The target was thioredoxin from a tapeworm of the family Diphyllobothriidae. Its binding site combined a short, polar stretch of helix with neighbouring loops rich in nonpolar side chains.

Target sequence: MVVLKIASSEEFKEKIATGPSIVDFYATWCGPCKMLAPKLEKLAEDTKNVVFLKVDVDECEDLAQTYEVTAMPTIIGFKDGTYVNRVVGANEDQIKELLKKLTE

Starting minibinder, 81 residues: GRILRKSREAVATAREMQAAGESDKMILFHAKNTLLILSRKFSEKELIELYFRVKKENSIEAILKAHEEFQRLVEKFGLDN

Here is the predicted structure of the unmutated complex.
Amino acid sequence: MVVLKIASSEEFKEKIATGPSIVDFYATWCGPCKMLAPKLEKLAEDTKNVVFLKVDVDECEDLAQTYEVTAMPTIIGFKDGTYVNRVVGANEDQIKELLKKLTE
Amino acid sequence: GRILRKSREAVATAREMQAAGESDKMILFHAKNTLLILSRKFSEKELIELYFRVKKENSIEAILKAHEEFQRLVEKFGLDN
Repeated sequence: MVVLKIASSEEFKEKIATGPSIVDFYATWCGPCKMLAPKLEKLAEDTKNVVFLKVDVDECEDLAQTYEVTAMPTIIGFKDGTYVNRVVGANEDQIKELLKKLTE
Repeated sequence: GRILRKSREAVATAREMQAAGESDKMILFHAKNTLLILSRKFSEKELIELYFRVKKENSIEAILKAHEEFQRLVEKFGLDN
């Protein structure tokens, strides 16, 4: 699997609706976001039953507001369209914990 | 209450980020998005006008001043429950 870039709120809603998903809220100018991105791509390659998504907060400002994203990166987990938890910051260990929770 | 606390905390956080040498874009994003989230749910005319002014604003200083205006409006209208 790869990390899929979301282009709209409608696409986002469709992609999180069924099963577990994890969403990377990022910006292209965010240093920690850039450092995290390849690690998320590796996790996506190694994980078959979780949908990995990314949202550029400058392109999808409404999504960032809806999920109250105020710091970057913010990684949010969903299961069947329902919010599970989030990780604020590029903390790979906490992201792995979130992935474990999503697959329980 | 919660509304005024979050707005005051966002101003304090922005100042801490500045002192720590965080990038202007990170500081602006945090301060601006916090204010947009807090202000968008009100129907008072001055708060609606503030929301749309903030949405177009890209100056950290202007956003922090807008937080202060927001705090005054919330107090004026008794909205911090």

All structures and outcomes described here were predicted by a model, and none was measured in an experiment.

The binder met the site mainly through helix 2. At one end, binder K25 and M26 lay against target W29, with M26 also reaching target C30. Binder F29 sat among target W29, V57, V69, T70 and M72, and binder H30 rested on target T70. Further along, binder N33 hydrogen bonded to the backbone of target V69, and binder I37 touched target E68. Target Q65 was met by binder L36 and R40, and by Y51 from helix 3.

Each mutant was made from, and compared with, the best design at that point, called the baseline. Substitutions always refer to the binder.

## Mutant 1: F29M

F29M appeared highly detrimental to predicted binding. The phenylalanine on helix 2 had filled the space between target W29, V57, V69, T70 and M72, and with methionine the binder could not be placed reliably. Methionine is also hydrophobic, so the site probably depended on the ring's flat, rigid shape.

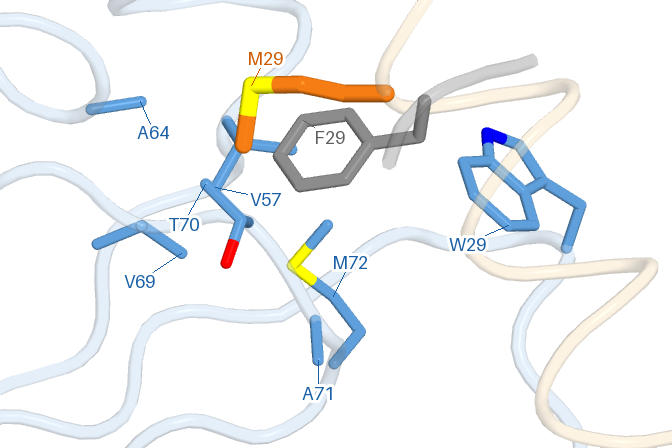
F29M beside target W29, V57, V69 and M72, with the old side chain gray, the new one orange and target residues blue. Each close-up shows one of several predicted models, with close polar atoms joined by dashes; the text follows the consensus of the predictions, so the two can differ.

## Mutant 2: F29D+K55G

Much weaker binding was computed for F29D+K55G, and no dependable complex emerged. Aspartate would put a charge into the largely nonpolar patch that held binder F29. Glycine removed a helix 3 lysine that grazed target E61 and D62, and may have loosened that helix. Either change could have been responsible.

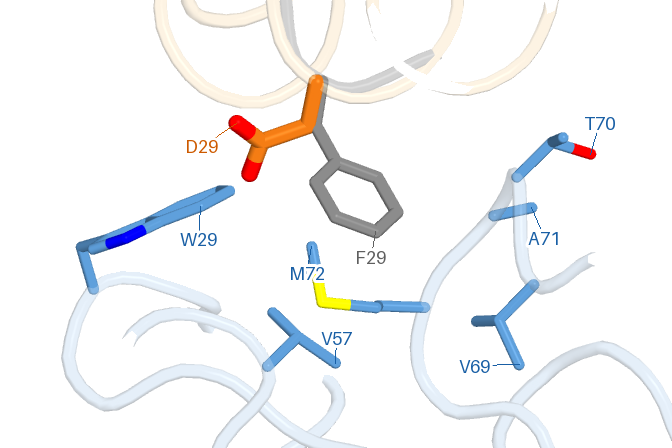
F29D laid onto the earlier design's pose, near target W29, V57, V69 and M72.

## Mutant 3: E75K

The E75K mutant's predicted affinity stayed about level with the baseline, and the substitution was not kept. Neither side chain at this helix 4 position made lasting contact with the target, which may be why a charge reversal was tolerated.

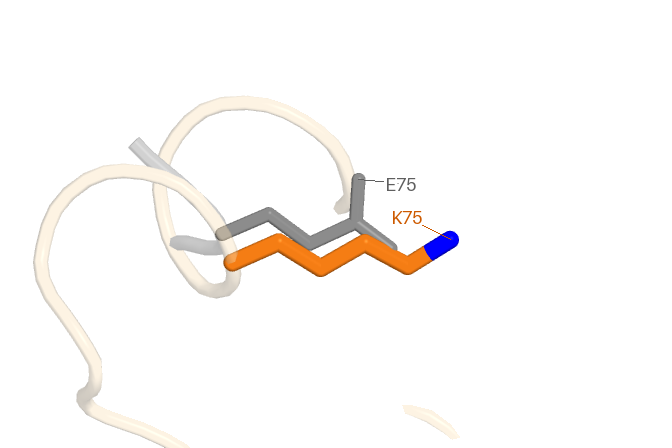
E75K, with no target residue close enough to be drawn.

## Mutant 4: R40E

Following R40E, the binder was expected to bind far less tightly. The helix 2 arginine had leaned on target Q65 and hydrogen bonded to its backbone, whereas the mutant had no well-defined position. Glutamate is shorter, cannot donate that bond, and may have been repelled by this acidic part of the target.

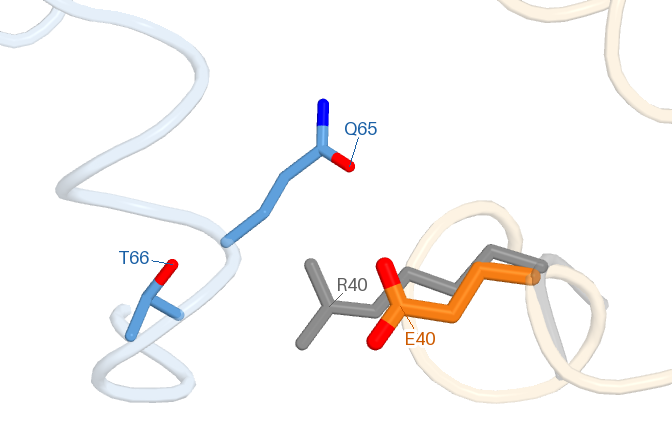
R40E overlaid on the earlier design's pose, beside target Q65 and T66.

## Mutant 5: T13K

For T13K, predicted binding was higher, and this mutant became the baseline. Position 13, on helix 1, had no persistent target contact before or after. Elsewhere, the hydrogen bond from binder R40 moved from the backbone of target Q65 to its side chain. Lysine suits a helix better than threonine and adds positive charge, so the benefit may have been indirect.

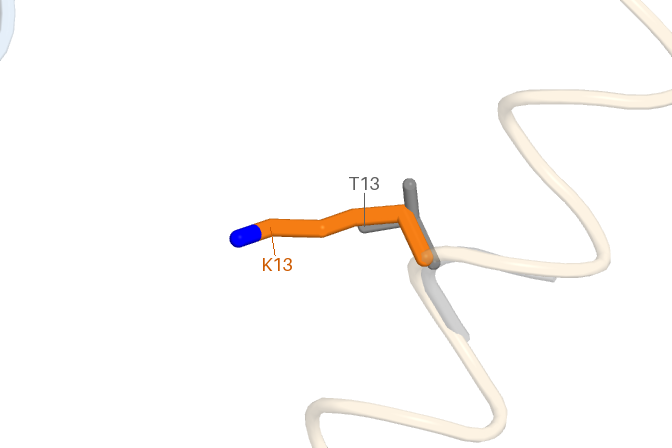
T13K, with no target residue within drawing range.

## Mutant 6: L36F

L36F appeared strongly harmful to modelled binding. Both side chains lay against target Q65 from helix 2, but the hydrogen bond from binder R40 reverted to that glutamine's backbone. The larger ring may have crowded the arrangement, although this small shift did not fully explain so large a drop.

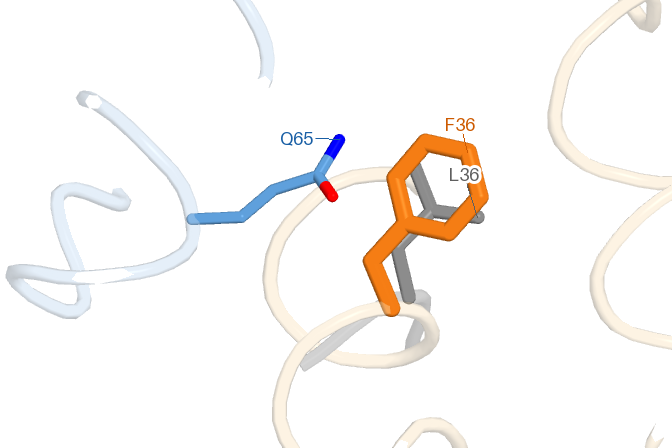
L36F next to target Q65.

## Mutant 7: K55M

The computed result for K55M was much weaker binding. The helix 3 lysine had only brushed target E61 and D62, yet without it the binder's placement became uncertain. Methionine has a similar length but no charge, suggesting that attraction to those acidic residues mattered more than the faint contact implied.

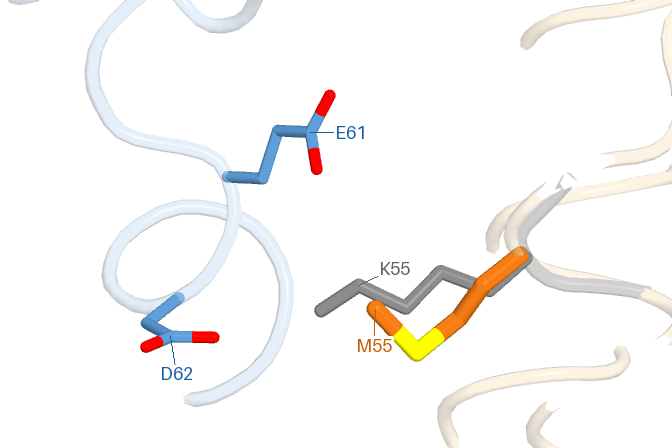
K55M laid onto the earlier design's pose, near target E61 and D62.

## Mutant 8: K25P+R40E

The predicted affinity of K25P+R40E sank far below the baseline. Binder K25 had rested on target W29 and binder R40 had hydrogen bonded to target Q65, but the mutant gave no trustworthy complex. R40E had already been damaging alone, so any added cost of proline near the start of helix 2 could not be judged.

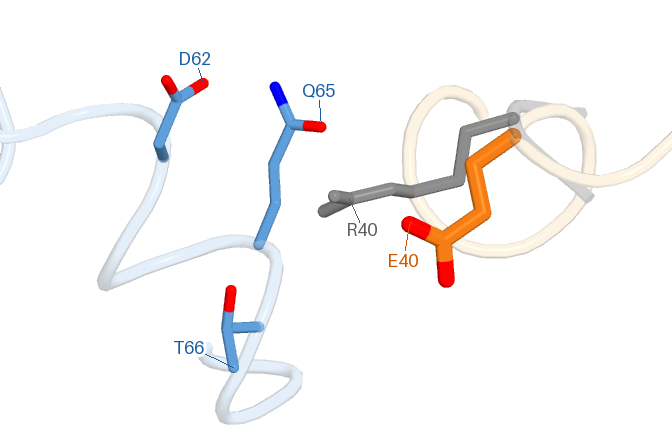
R40E from this pair, overlaid on the earlier design's pose near target D62, Q65 and T66.

## Mutant 9: K25L

With K25L, the binder was predicted to hold the target far less tightly. Lysine had lain against target W29, and leucine left the binding mode unresolved. A long, flexible, positively charged side chain can lie along a tryptophan ring, and branched, neutral leucine presumably could not reproduce that fit.

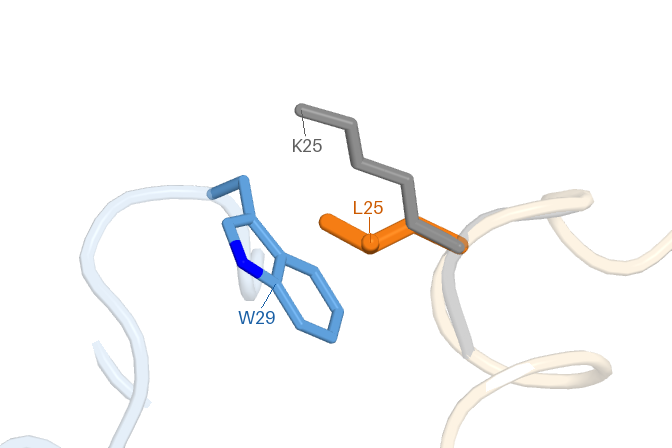
K25L placed on the earlier design's pose, beside target W29.

## Mutant 10: K25R

For K25R, modelled binding was steady, and the baseline kept its lysine. Arginine preserved the contact with target W29. Set beside the leucine result, this suggested that position 25 needed length, positive charge or both.

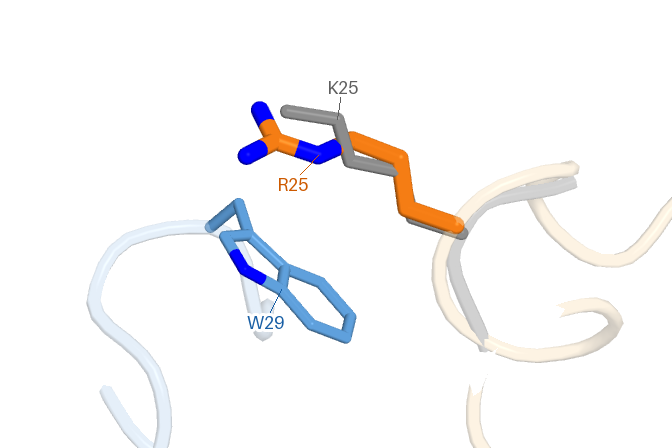
K25R alongside target W29.

## Mutant 11: F52N+F77K

F52N+F77K appeared beneficial to predicted binding, and both substitutions joined T13K in the baseline. Neither position 52 on helix 3 nor position 77 on helix 4 engaged the target consistently, before or after, so contacts did not explain the gain. Polar side chains may have suited these positions better, but neither change was tested alone.

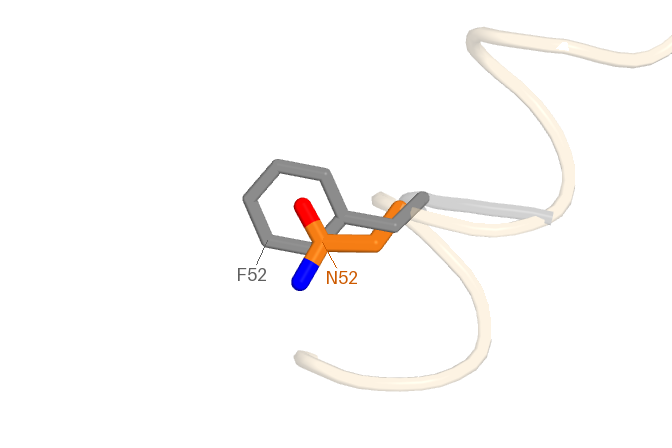
F52N, with no target residue near enough to show.

## Mutant 12: F29I

Far weaker binding was computed for F29I. The ring's contacts with target W29, V57, V69, T70 and M72 gave way to an uncertain placement. Isoleucine is shorter and branches close to the backbone. As with methionine, hydrophobic character alone seemed unable to replace the aromatic shape.

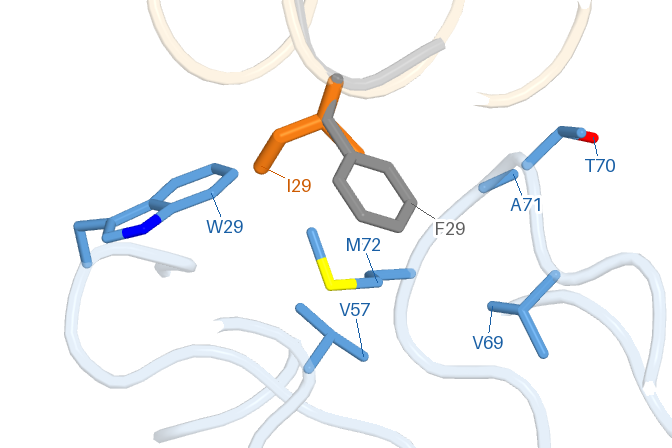
F29I laid onto the earlier design's pose, among target W29, V57, V69 and M72.

## Mutant 13: I37R+R40Y

The modelled affinity of I37R+R40Y fell far below the baseline. On helix 2, I37 had touched target Q65 and E68, while R40 had hydrogen bonded to target Q65. An arginine at 37 could in principle pair with that glutamate, but no reliable complex was obtained. Losing R40 was a plausible cause, though the effects were not separated.

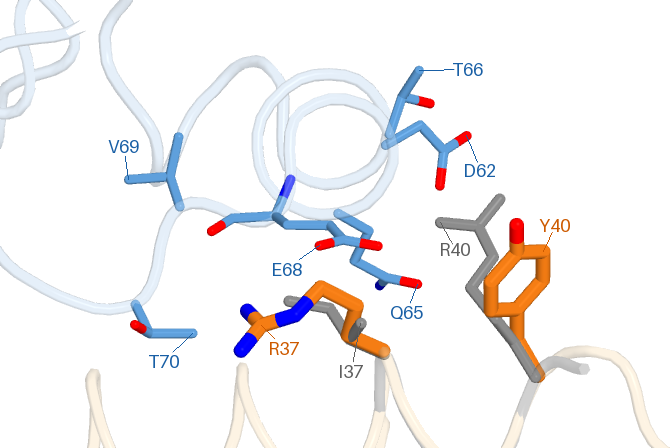
I37R+R40Y overlaid on the earlier design's pose, near target D62, Q65, E68 and T70.

## Mutant 14: N33Q+S39T

Following N33Q+S39T, the binder was expected to bind about as tightly as the baseline, and the pair was not adopted. On helix 2, Q33 kept the hydrogen bond to the backbone of target V69, added one to the backbone of target A64 and touched target T70. Position 39 stayed out of the interface. Binder K41 gained a salt bridge with target E68, but binder L36 and I37 lost contact with target Q65, so gains and losses may have cancelled.

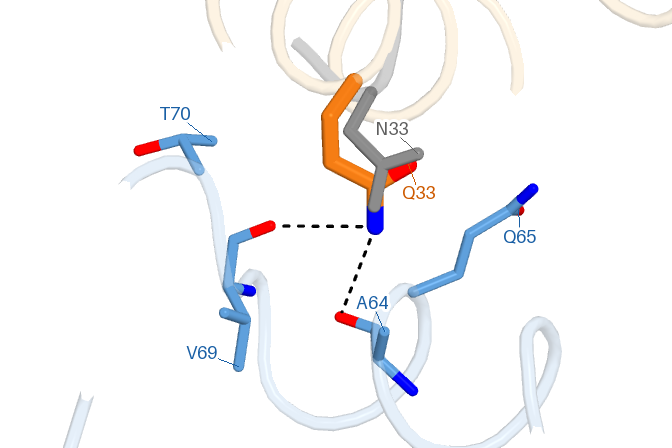
N33Q with target A64, Q65, V69 and T70.

## Mutant 15: M26D+T34N

For M26D+T34N, predicted binding was much lower, and the binder found no clear position. On helix 2, M26 had covered target W29 and C30, whereas T34 had only skimmed target T70. Placing a carboxylate against nonpolar side chains seemed the likelier problem, but no mutant isolated it.

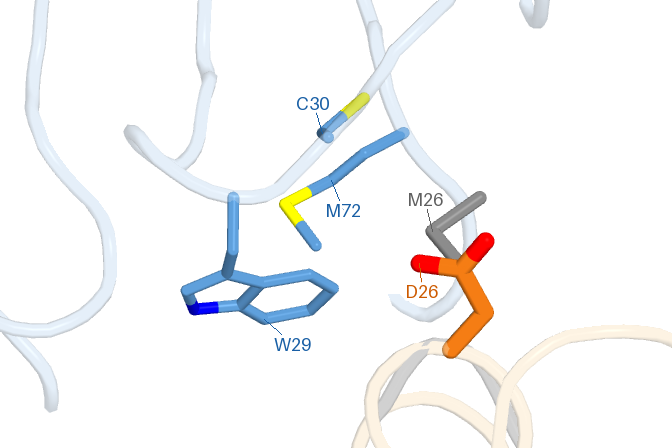
M26D placed on the earlier design's pose, near target W29, C30 and M72.

## Mutant 16: N58K

N58K appeared favorable for computed binding and was carried into the baseline. This loop position made no sustained target contact as either asparagine or lysine. Extra positive charge may have complemented the acidic site from a distance, but the contacts offered no explanation.

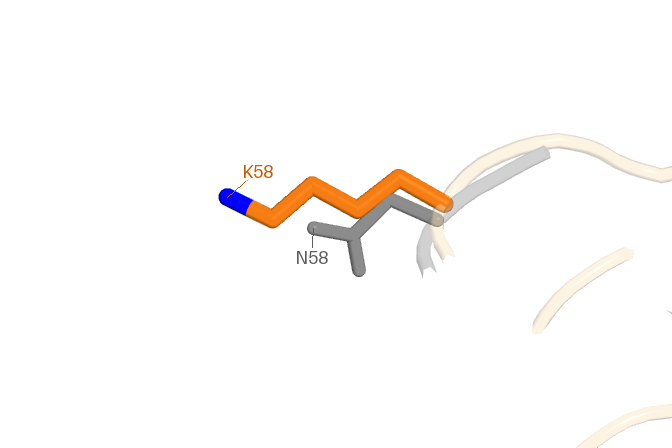
N58K, with no target residue close enough to appear.

## Mutant 17: K25R+L36I

Weaker binding was computed for K25R+L36I. Binder R25 still met target W29, and binder I36 still met target Q65. However, binder F29 parted from target W29, and target Q65 lost both its contact with binder I37 and its hydrogen bond with binder R40. K25R alone had been neutral on an earlier baseline, which pointed tentatively to isoleucine's different branching, or to the combination.

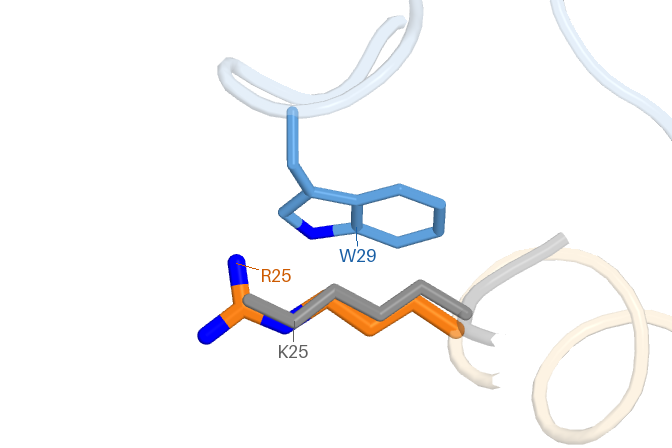
K25R from this pair, beside target W29.

## Mutant 18: L36F

Tried again on the newer baseline, L36F lowered predicted affinity, plainly though less severely than before. The ring still touched target Q65, and binder N33 gained contact with target T70. Binder I37 and R40 both came away from target Q65, however, and the R40 hydrogen bond was lost. Extra bulk at position 36 again seemed to disturb its neighbours.

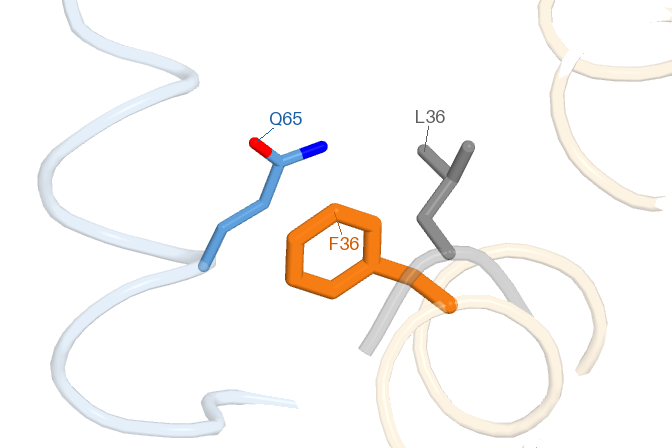
L36F against target Q65.

## The final design and the target's preferences

The best design was mutant 16, carrying T13K+F52N+N58K+F77K.

Final sequence: GRILRKSREAVAKAREMQAAGESDKMILFHAKNTLLILSRKFSEKELIELYNRVKKEKSIEAILKAHEEFQRLVEKKGLDN

Its predicted binding was far better than that of the starting design, and its interface was modelled with confidence. All the original interface residues were retained, and none of the adopted substitutions made steady contact with the target.

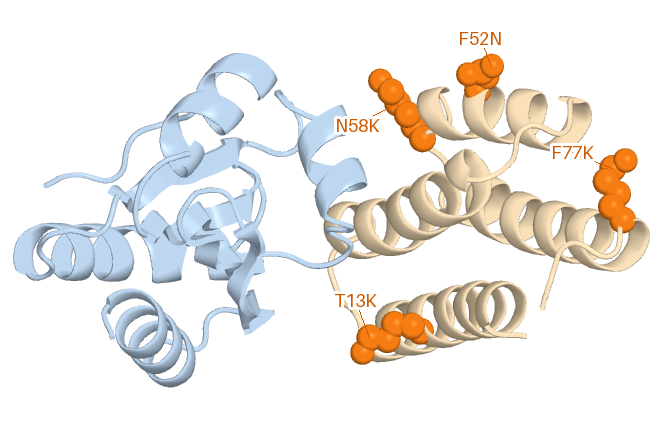
The final complex, with the target pale blue, the binder pale orange and side chains that differ from the start as orange spheres.

At the target's loops, the predictions favored phenylalanine at binder position 29, set among target W29, V57, V69, T70 and M72. Even methionine and isoleucine were poor replacements. Position 25 called for a long, positive side chain against target W29, with lysine or arginine accepted and leucine disfavored. Binder M26 seemed best left nonpolar, on the evidence of a paired change. At position 33, either asparagine or glutamine supplied an amide for the backbone of target V69.

At the target's helix, the predictions favored surrounding Q65 with binder L36, I37, R40 and Y51, although I37 was never varied alone and Y51 never varied at all. Leucine was the preferred shape at 36 and arginine the preferred hydrogen bond donor at 40, with binder K55 held near target E61 and D62. The changes to avoid were added bulk at 36, loss of charge at 55 and acidic side chains on the binding face. Every predicted gain came with a lysine added away from the interface, but the neutral E75K result suggested that its location mattered as well as its charge.